A helical minibinder against phosphoribosylglycinamide formyltransferase 1

A histidine stands out on the last helix of the target, phosphoribosylglycinamide formyltransferase 1, an enzyme of purine synthesis. Its ring can both form hydrogen bonds and lie against nonpolar side chains, and it leads into a stripe of isoleucine, leucine and valine. An 88-residue minibinder covers this surface.

Target sequence: MHIVSPKFLDRFQDIVINLHPAMPDKFDGINAIKRAYDAFQTGEIESTGVMVHLVTPEVDQGRVLKVKEVPIKKEDELADLENRMHETEHILLVKAVRDFVNDL

Starting binder sequence: DNNSMSKAEGLALFQELIRSAILLRAKAKARKKLKGRKELISILDNAISEMESIRDYALAHDNYNVTDADIRKYAGILLKIIAEMKAQ

Predicted complex (target, then binder):
């Protein structure tokens, strides 16, 4: 069993992976999924999305890695949308890893 | 319950992560002048072994699923190594 040294992990402290359950510039802050759900109920939007960011010292503004639009369905309860969003988050995260490894 | 994935979906995502980790390890091994190369390979060896154990356990136990936390943990480790290699 190999133990990762604390010094190595310290080098990665400035690397942040952000998952935001909204399209760019939409529903920032807390409860983004519920706020999108409520906005759909009032007719303000037709869909929402998931966004994956990677922030490193070399990318000082945060780099949008992947974005995926997620539909909201008329018959959705909040939990239905939450599940769909979380599932989409996992898919986007794994795809981001795959794509970046391939680009190395 | 924070786990929103079906068993089949979680396994498929984990297998893709394992494949990505193996490829990343191969690229790190091939890059002889990579700073911290041995340590990065060691981290990848551990991550691959851990993911394979989780996958195999989930395959062997119908009531065990790969979790959201597992996906985030290992994807995070891989993305950090990728970022380190790109910065060099």
């Amino acid at each position: 069993m190999h133990i990762v040294s604390p010094k190595f992990l310290d080098r990665f402290q400035d690397i942040v992976i952000n998952l935001h359950p909204a399209m760019p510039d939409k529903f920032d802050g807390i409860n983004a999924i519920k706020r999108a759900y409520d906005a759909f109920q009032t007719g303000e939007i037709e869909s929402t999305g998931v966004m994956v960011h990677l922030v490193t010292p070399e990318v000082d503004q945060g780099r949008v890695l992947k974005v995926k639009e997620v539909p909201i369905k008329k018959e959705d309860e909040l939990a239905d949308l939450e599940n769909r969003m979380h599932e989409t988050e996992h898919i986007l995260l794994v795809k981001a890893v795959r794509d970046f490894v391939n680009d190395l | 319950d924070n786990n929103s994935m079906s068993k089949a979906e979680g396994l498929a995502l984990f297998q893709e992560l394992i494949r990505s980790a193996i490829l990343l390890r191969a690229k790190a091994k091939a890059r002889k002048k990579l700073k911290g190369r041995k340590e990065l390979i060691s981290i990848l060896d551990n991550a691959i072994s851990e993911m394979e154990s989780i996958r195999d356990y989930a395959l062997a136990h119908d009531n065990y699923n790969v979790t959201d936390a597992d996906i985030r943990k290992y994807a995070g480790i891989l993305l950090k190594i990728i970022a380190e290699m790109k910065a060099q």

The histidine is target H90, and the stripe runs through I91, L93, V94, V97 and V101 toward the chain end at L104. The binder's first and third helices lie along it, while its second reaches target V4 and F8. Every structure and every effect on binding described here is computed, and none is measured. Each round alters the parent, the best design up to that point, and all changes are to the binder.

The first round makes R72F, and predicted binding is unchanged. In the parent, R72 on the third helix forms a salt bridge with target E89. Phenylalanine gives this up and rests against target L19, H90 and L93, so nonpolar contact may be compensating for the lost charge pair. Binder I43 also leaves target V4. The parent is retained.

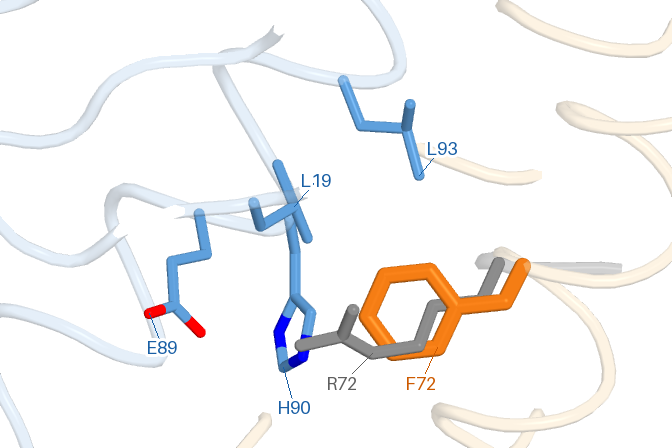
R72F beside target L19, E89, H90 and L93, with the old side chain in gray, the new one in orange and target residues in blue. Dashes in these pictures mark polar contacts in a single prediction; the text follows the consensus of the predictions, so the two can differ.

S20N, on the first helix, ranks level with the parent. The serine only grazes target V97, R98 and V101, whereas the longer asparagine lies against R98. Meanwhile binder K27 loses its hydrogen bond to the backbone of target N102 and its side-chain packing on L104, and I43 again leaves V4. The change is set aside.

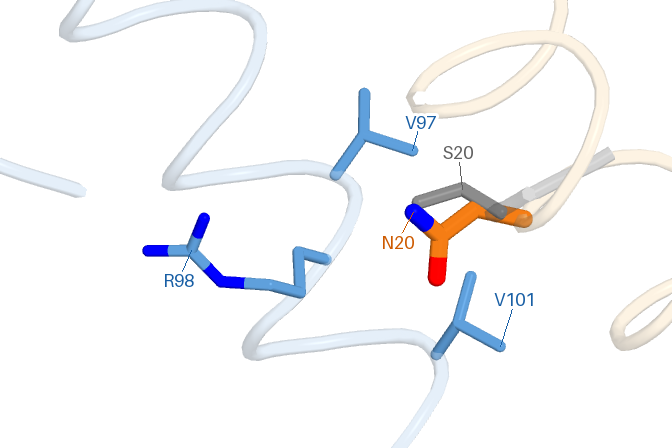
S20N with target V97, R98 and V101.

With I82F, predicted binding again stays where it was. I82, on the third helix, fits against target F100, V101 and L104. The aromatic ring keeps F100 and L104 but misses V101, while binder L23 picks up target N102 and binder L79 picks up F100. The extra bulk seems only to redistribute the packing, and isoleucine stays.

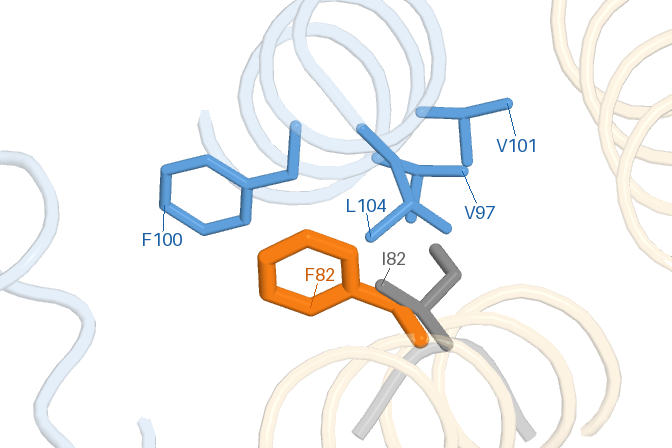
I82F with target V97, F100, V101 and L104.

The next round tries R72M, which ranks neither better nor worse. Methionine is long and flexible like arginine but uncharged, so the salt bridge to target E89 gives way to contact with L19 and L93. As with phenylalanine, binder I43 loses target V4, and the exchange is not kept.

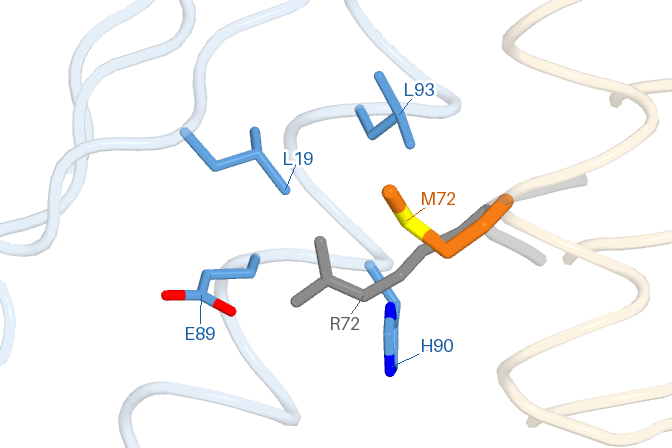
R72M with target L19, E89, H90 and L93.

A75I leaves predicted binding unchanged. The alanine, on the third helix, meets target L93, and isoleucine extends this to V94 and V97, a natural chemical match. However, the binder shifts on the target. Its N3 gains a hydrogen bond to target D80 and its M5 reaches E87, but its K80 leaves target F12 and its E84 loses a salt bridge to R11. Gains at one end plausibly cancel losses at the other, and the parent stands.

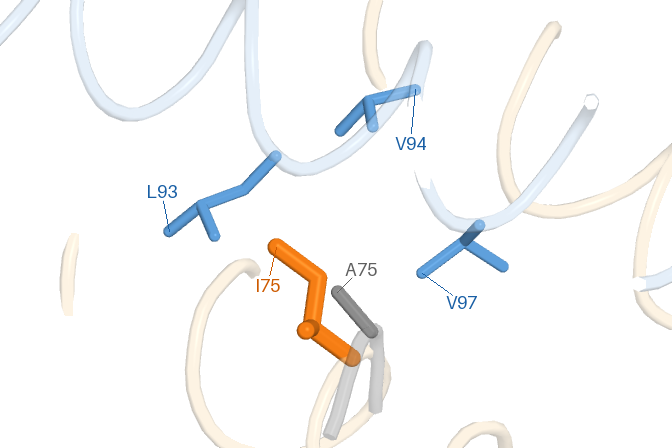
A75I with target L93, V94 and V97.

For L23S, the ranking does not move. L23 on the first helix covers target V101, which the small, polar serine hardly reaches. Binder K27 now lies against V101 and may fill in for the leucine, although it loses its hydrogen bond to target N102. Binder I43 also parts from V4. Leucine is retained.

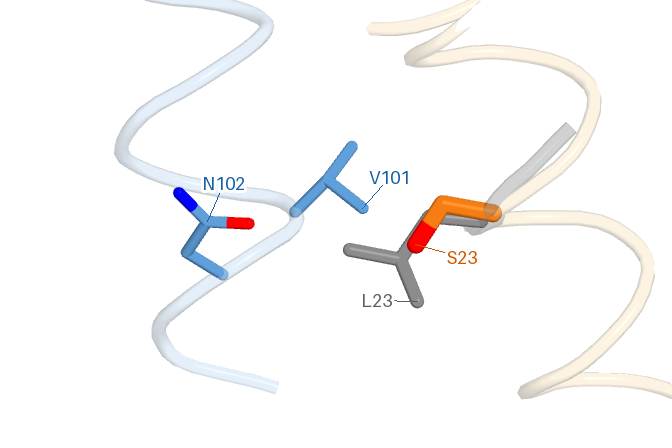
L23S with target V101 and N102.

L17M is also neutral for predicted binding. The leucine, on the first helix, sits against target V94 and V97, while methionine merely brushes V94, and binder I43 again loses target V4. Thinner packing on the stripe might be expected to cost something, and the contacts do not explain why it does not. The change is dropped.

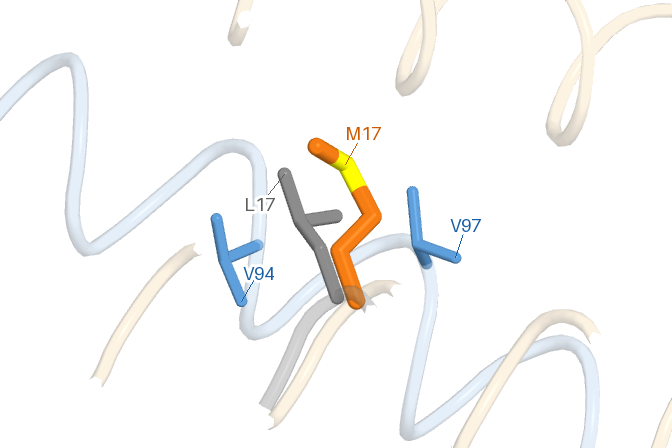
L17M with target V94 and V97.

R72S ranks about the same as the parent. Serine cannot bridge to target E89 and only skims H90 and L93, though binder L79 gains target F100. Since aromatic, flexible nonpolar and small polar replacements all fare alike, the simpler inference is that neither the salt bridge nor the packing at position 72 contributes much. Arginine remains.

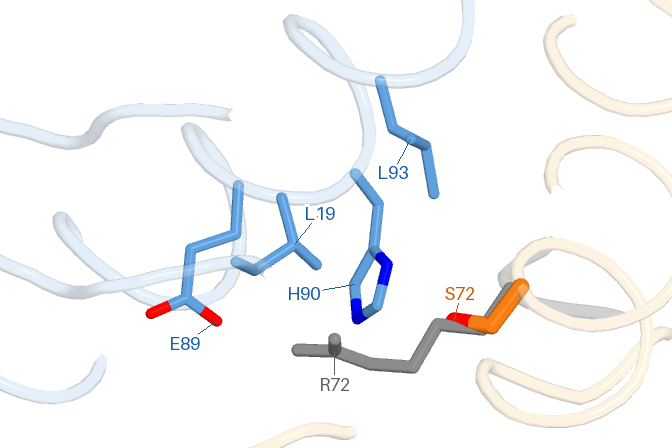
R72S with target L19, E89, H90 and L93.

The following round combines L79M/I81M/A83G on the third helix, with no net effect on predicted binding. M79 keeps the leucine's contacts with target I17 and V97 and adds F100. M81 settles against target F12, which isoleucine scarcely reached. G83 largely gives up the alanine's contact with target I15, and glycine also tends to destabilize helices. Opposing effects may be hidden here, and none of the three is carried forward.

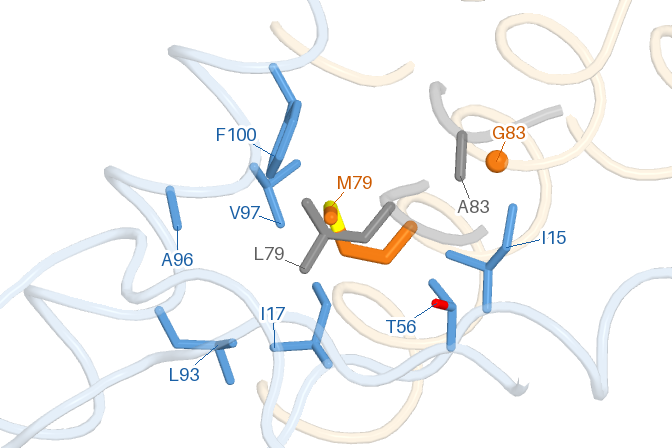
L79M and A83G among target I15, I17, V97, F100 and neighboring residues.

L79W, on its own, ranks alongside the parent. Where leucine touches target I17 and V97, the broad indole spreads over I15, I17, L54 and F100 and leaves V97. Binder L17 also loses V97, and binder E84 loses its salt bridge to target R11. The hydrophobic patch appears to accept a large ring, but at the expense of other contacts, so leucine stays.

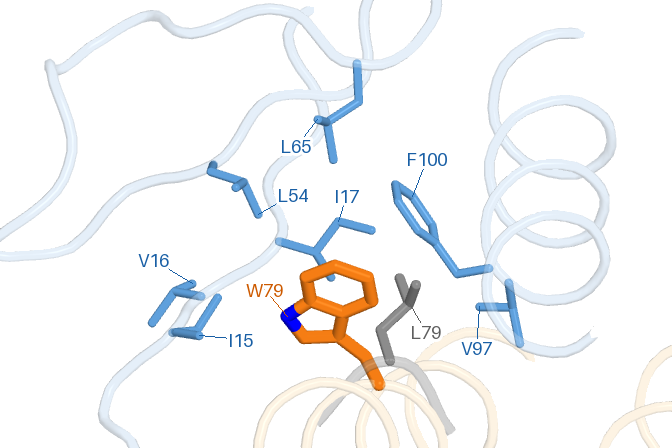
L79W with target I15, I17, L54, V97, F100 and nearby residues.

Predicted binding is unaffected by S4N, in the binder's opening loop. Serine passes lightly over target N83, H86, E87 and H90, and asparagine comes near only N83. Binder L79 gains target F100. Neither polar side chain engages firmly, which probably accounts for the indifference, and the parent is kept.

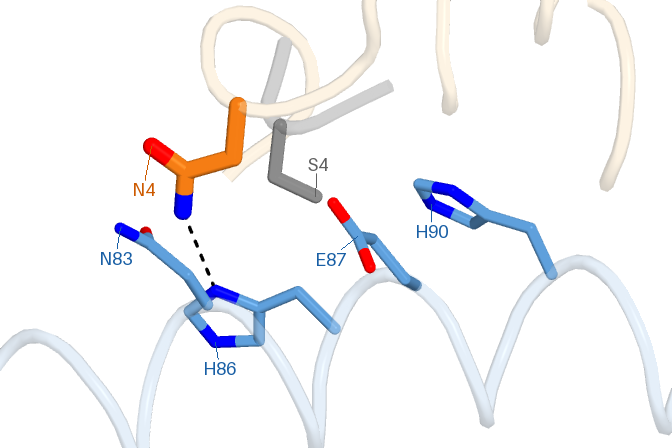
S4N with target N83, H86, E87 and H90.

D68L/A75W/A87R, all on the third helix, ranks worse. L68 still lies against target H90 but cannot make the aspartate's hydrogen bond. W75, despite its size, packs only on target L93, as alanine did, and position 87 has no lasting target contact before or after. Binder L17 comes away from target V94 and V97, and R72 from E89. The tryptophan may wedge the surfaces apart, but no change is tested alone, so the cause is uncertain. The set is discarded.

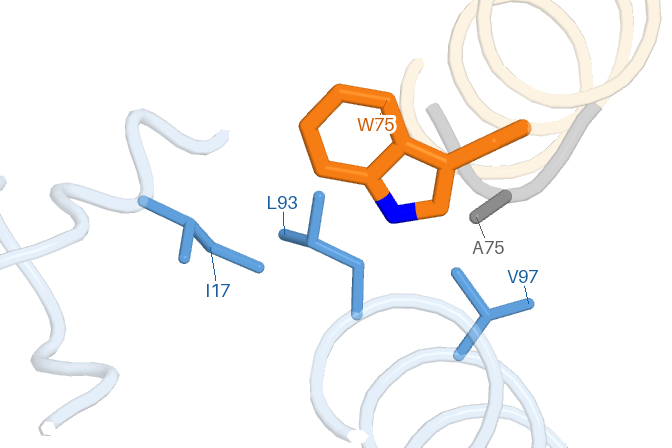
A75W with target I17, L93 and V97.

With A83L, predicted binding is improved. The alanine near the end of the third helix touches target I15, whereas leucine reaches L54 on a target strand. Binder L79 also gains F100, and I43 loses V4, but both shifts have occurred in neutral rounds. The likelier explanation is that a larger aliphatic side chain better covers the nonpolar surface around L54. This design becomes the parent.

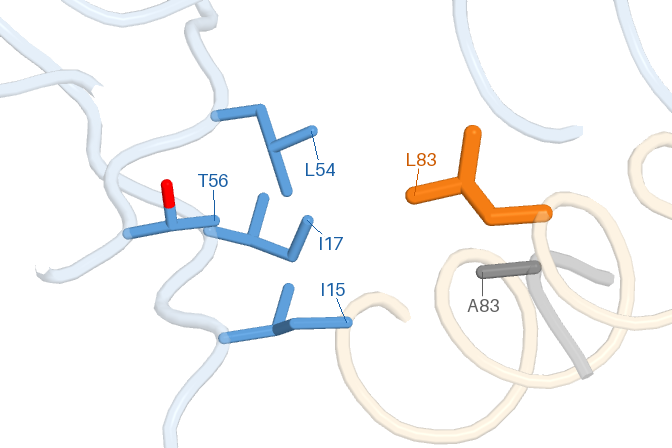
A83L with target I15, I17, L54 and T56.

N46D/D68F/G76I ranks better than that new parent. F68 trades the aspartate's hydrogen bond to target H90 for an aromatic ring resting against the histidine. Position 46, on the second helix, has no stable target contact in either form. I76, like the glycine, only grazes target I17, though replacing glycine may steady the third helix. Binder N3, M5 and R72 gain packing on target N83, E87 and L93 respectively, while L83 loosens from L54. Closer packing around H90 is a plausible cause, but no single change can take the credit. All three join A83L in the parent.

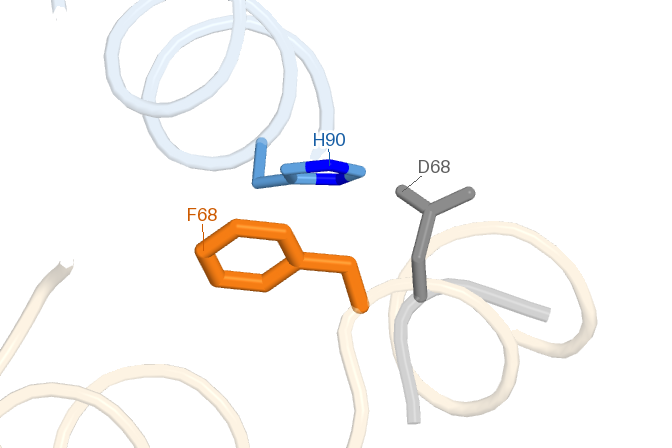
D68F with target H90.

Predicted binding is reduced by L40F/S42K/L83A. On the second helix, L40 meets target F12 in this parent, while phenylalanine meets F8 instead, and position 42 holds no persistent contact as serine or lysine. L83 lies loosely near target I15, I17, L54 and L65, and the alanine actually packs on L54. Binder K80 loses a hydrogen bond to the backbone of target I15, and binder N3 leaves target N83. The decline fits the earlier preference for leucine at 83, but the contacts there do not explain it, and the other changes may contribute. The parent is retained.

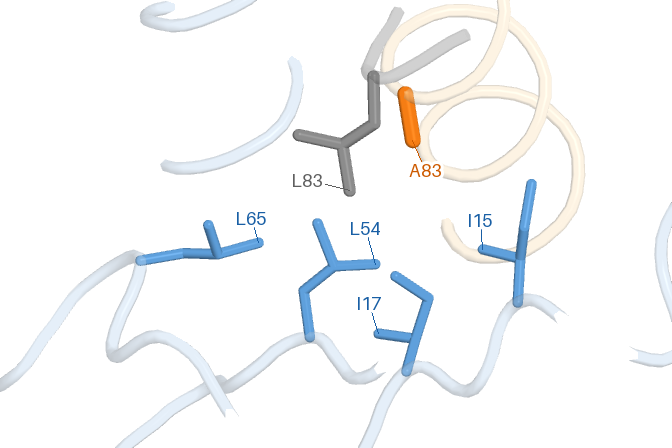
L83A with target I15, I17, L54 and L65.

K27L ranks far worse. In the parent, K27 on the first helix donates hydrogen bonds to the backbone of target V101, N102 and L104. Carbonyl groups at the end of a helix lack their usual partners and suit a positively charged amine, which leucine cannot supply. The variant cannot be placed on the target with confidence, suggesting that this cap anchors the binder. Lysine is kept.

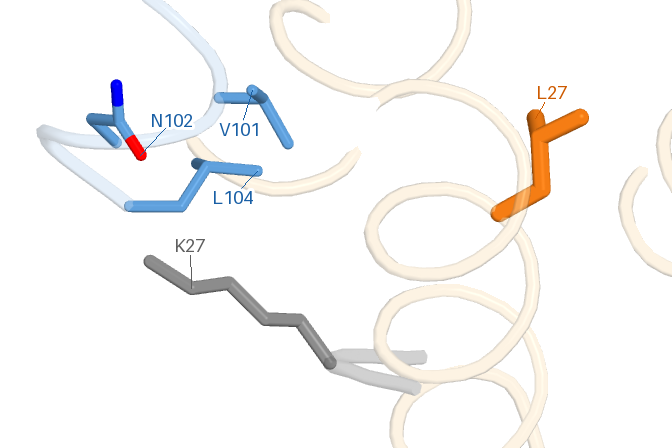
K27L, with the variant overlaid on the parent's pose, beside target V101, N102 and L104.

S20L leaves predicted binding essentially unchanged. Leucine lies against target V97 and R98, which serine only approaches. Binder D46 gains target H2 and binder L83 gains F100, but binder R19 comes close to the like-charged target R98, and K27 loses its bond to N102. As with asparagine, added contact at position 20 brings no net benefit, perhaps because the neighbors are disturbed. Serine stays.

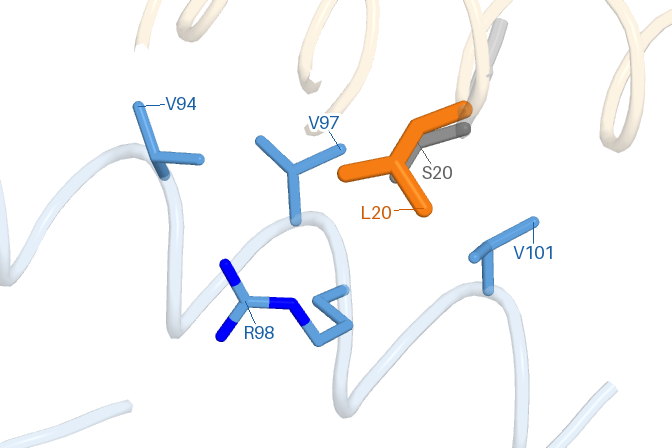
S20L with target V94, V97, R98 and V101.

The best design overall therefore carries N46D/D68F/G76I/A83L. It ranks far better than the starting binder, and its interface is predicted with confidence.

Final binder sequence: DNNSMSKAEGLALFQELIRSAILLRAKAKARKKLKGRKELISILDDAISEMESIRDYALAHDNYNVTFADIRKYAIILLKIILEMKAQ

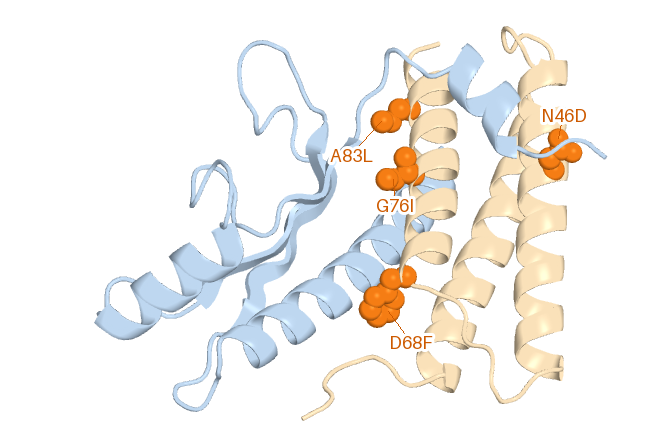
The final complex, with the target in pale blue, the binder in pale orange and side chains that differ from the start as orange spheres.

The predictions favor a binder that covers the target's nonpolar stripe and caps the end of that helix. The clearest preference is for lysine at binder position 27, facing the backbone of target V101, N102 and L104. Binder L13, L17, L23, L24, A75, L78, L79 and I82 supply the hydrophobic cover from target H90 to L104, although several tolerate substitution. Binder L40, I77, K80 and I81 cover the patch formed by target V4, F8 and F12. At the rim, the acidic binder E16 pairs with target R98, and E39 and E84 with R11, though their individual worth is untested.

Leucine is favored over alanine at position 83, near target I15 and L54. Phenylalanine at 68 against target H90 is favored in the company of D46 and I76, so a hydrogen bond to that histidine appears dispensable. Positions 4, 20 and 72 are permissive among the residues tried, and extra bulk at 75, 79 or 82 adds no predicted binding. The combinations D68L/A75W/A87R and L40F/S42K/L83A are disfavored, and the change most to be avoided is a nonpolar replacement for the capping lysine.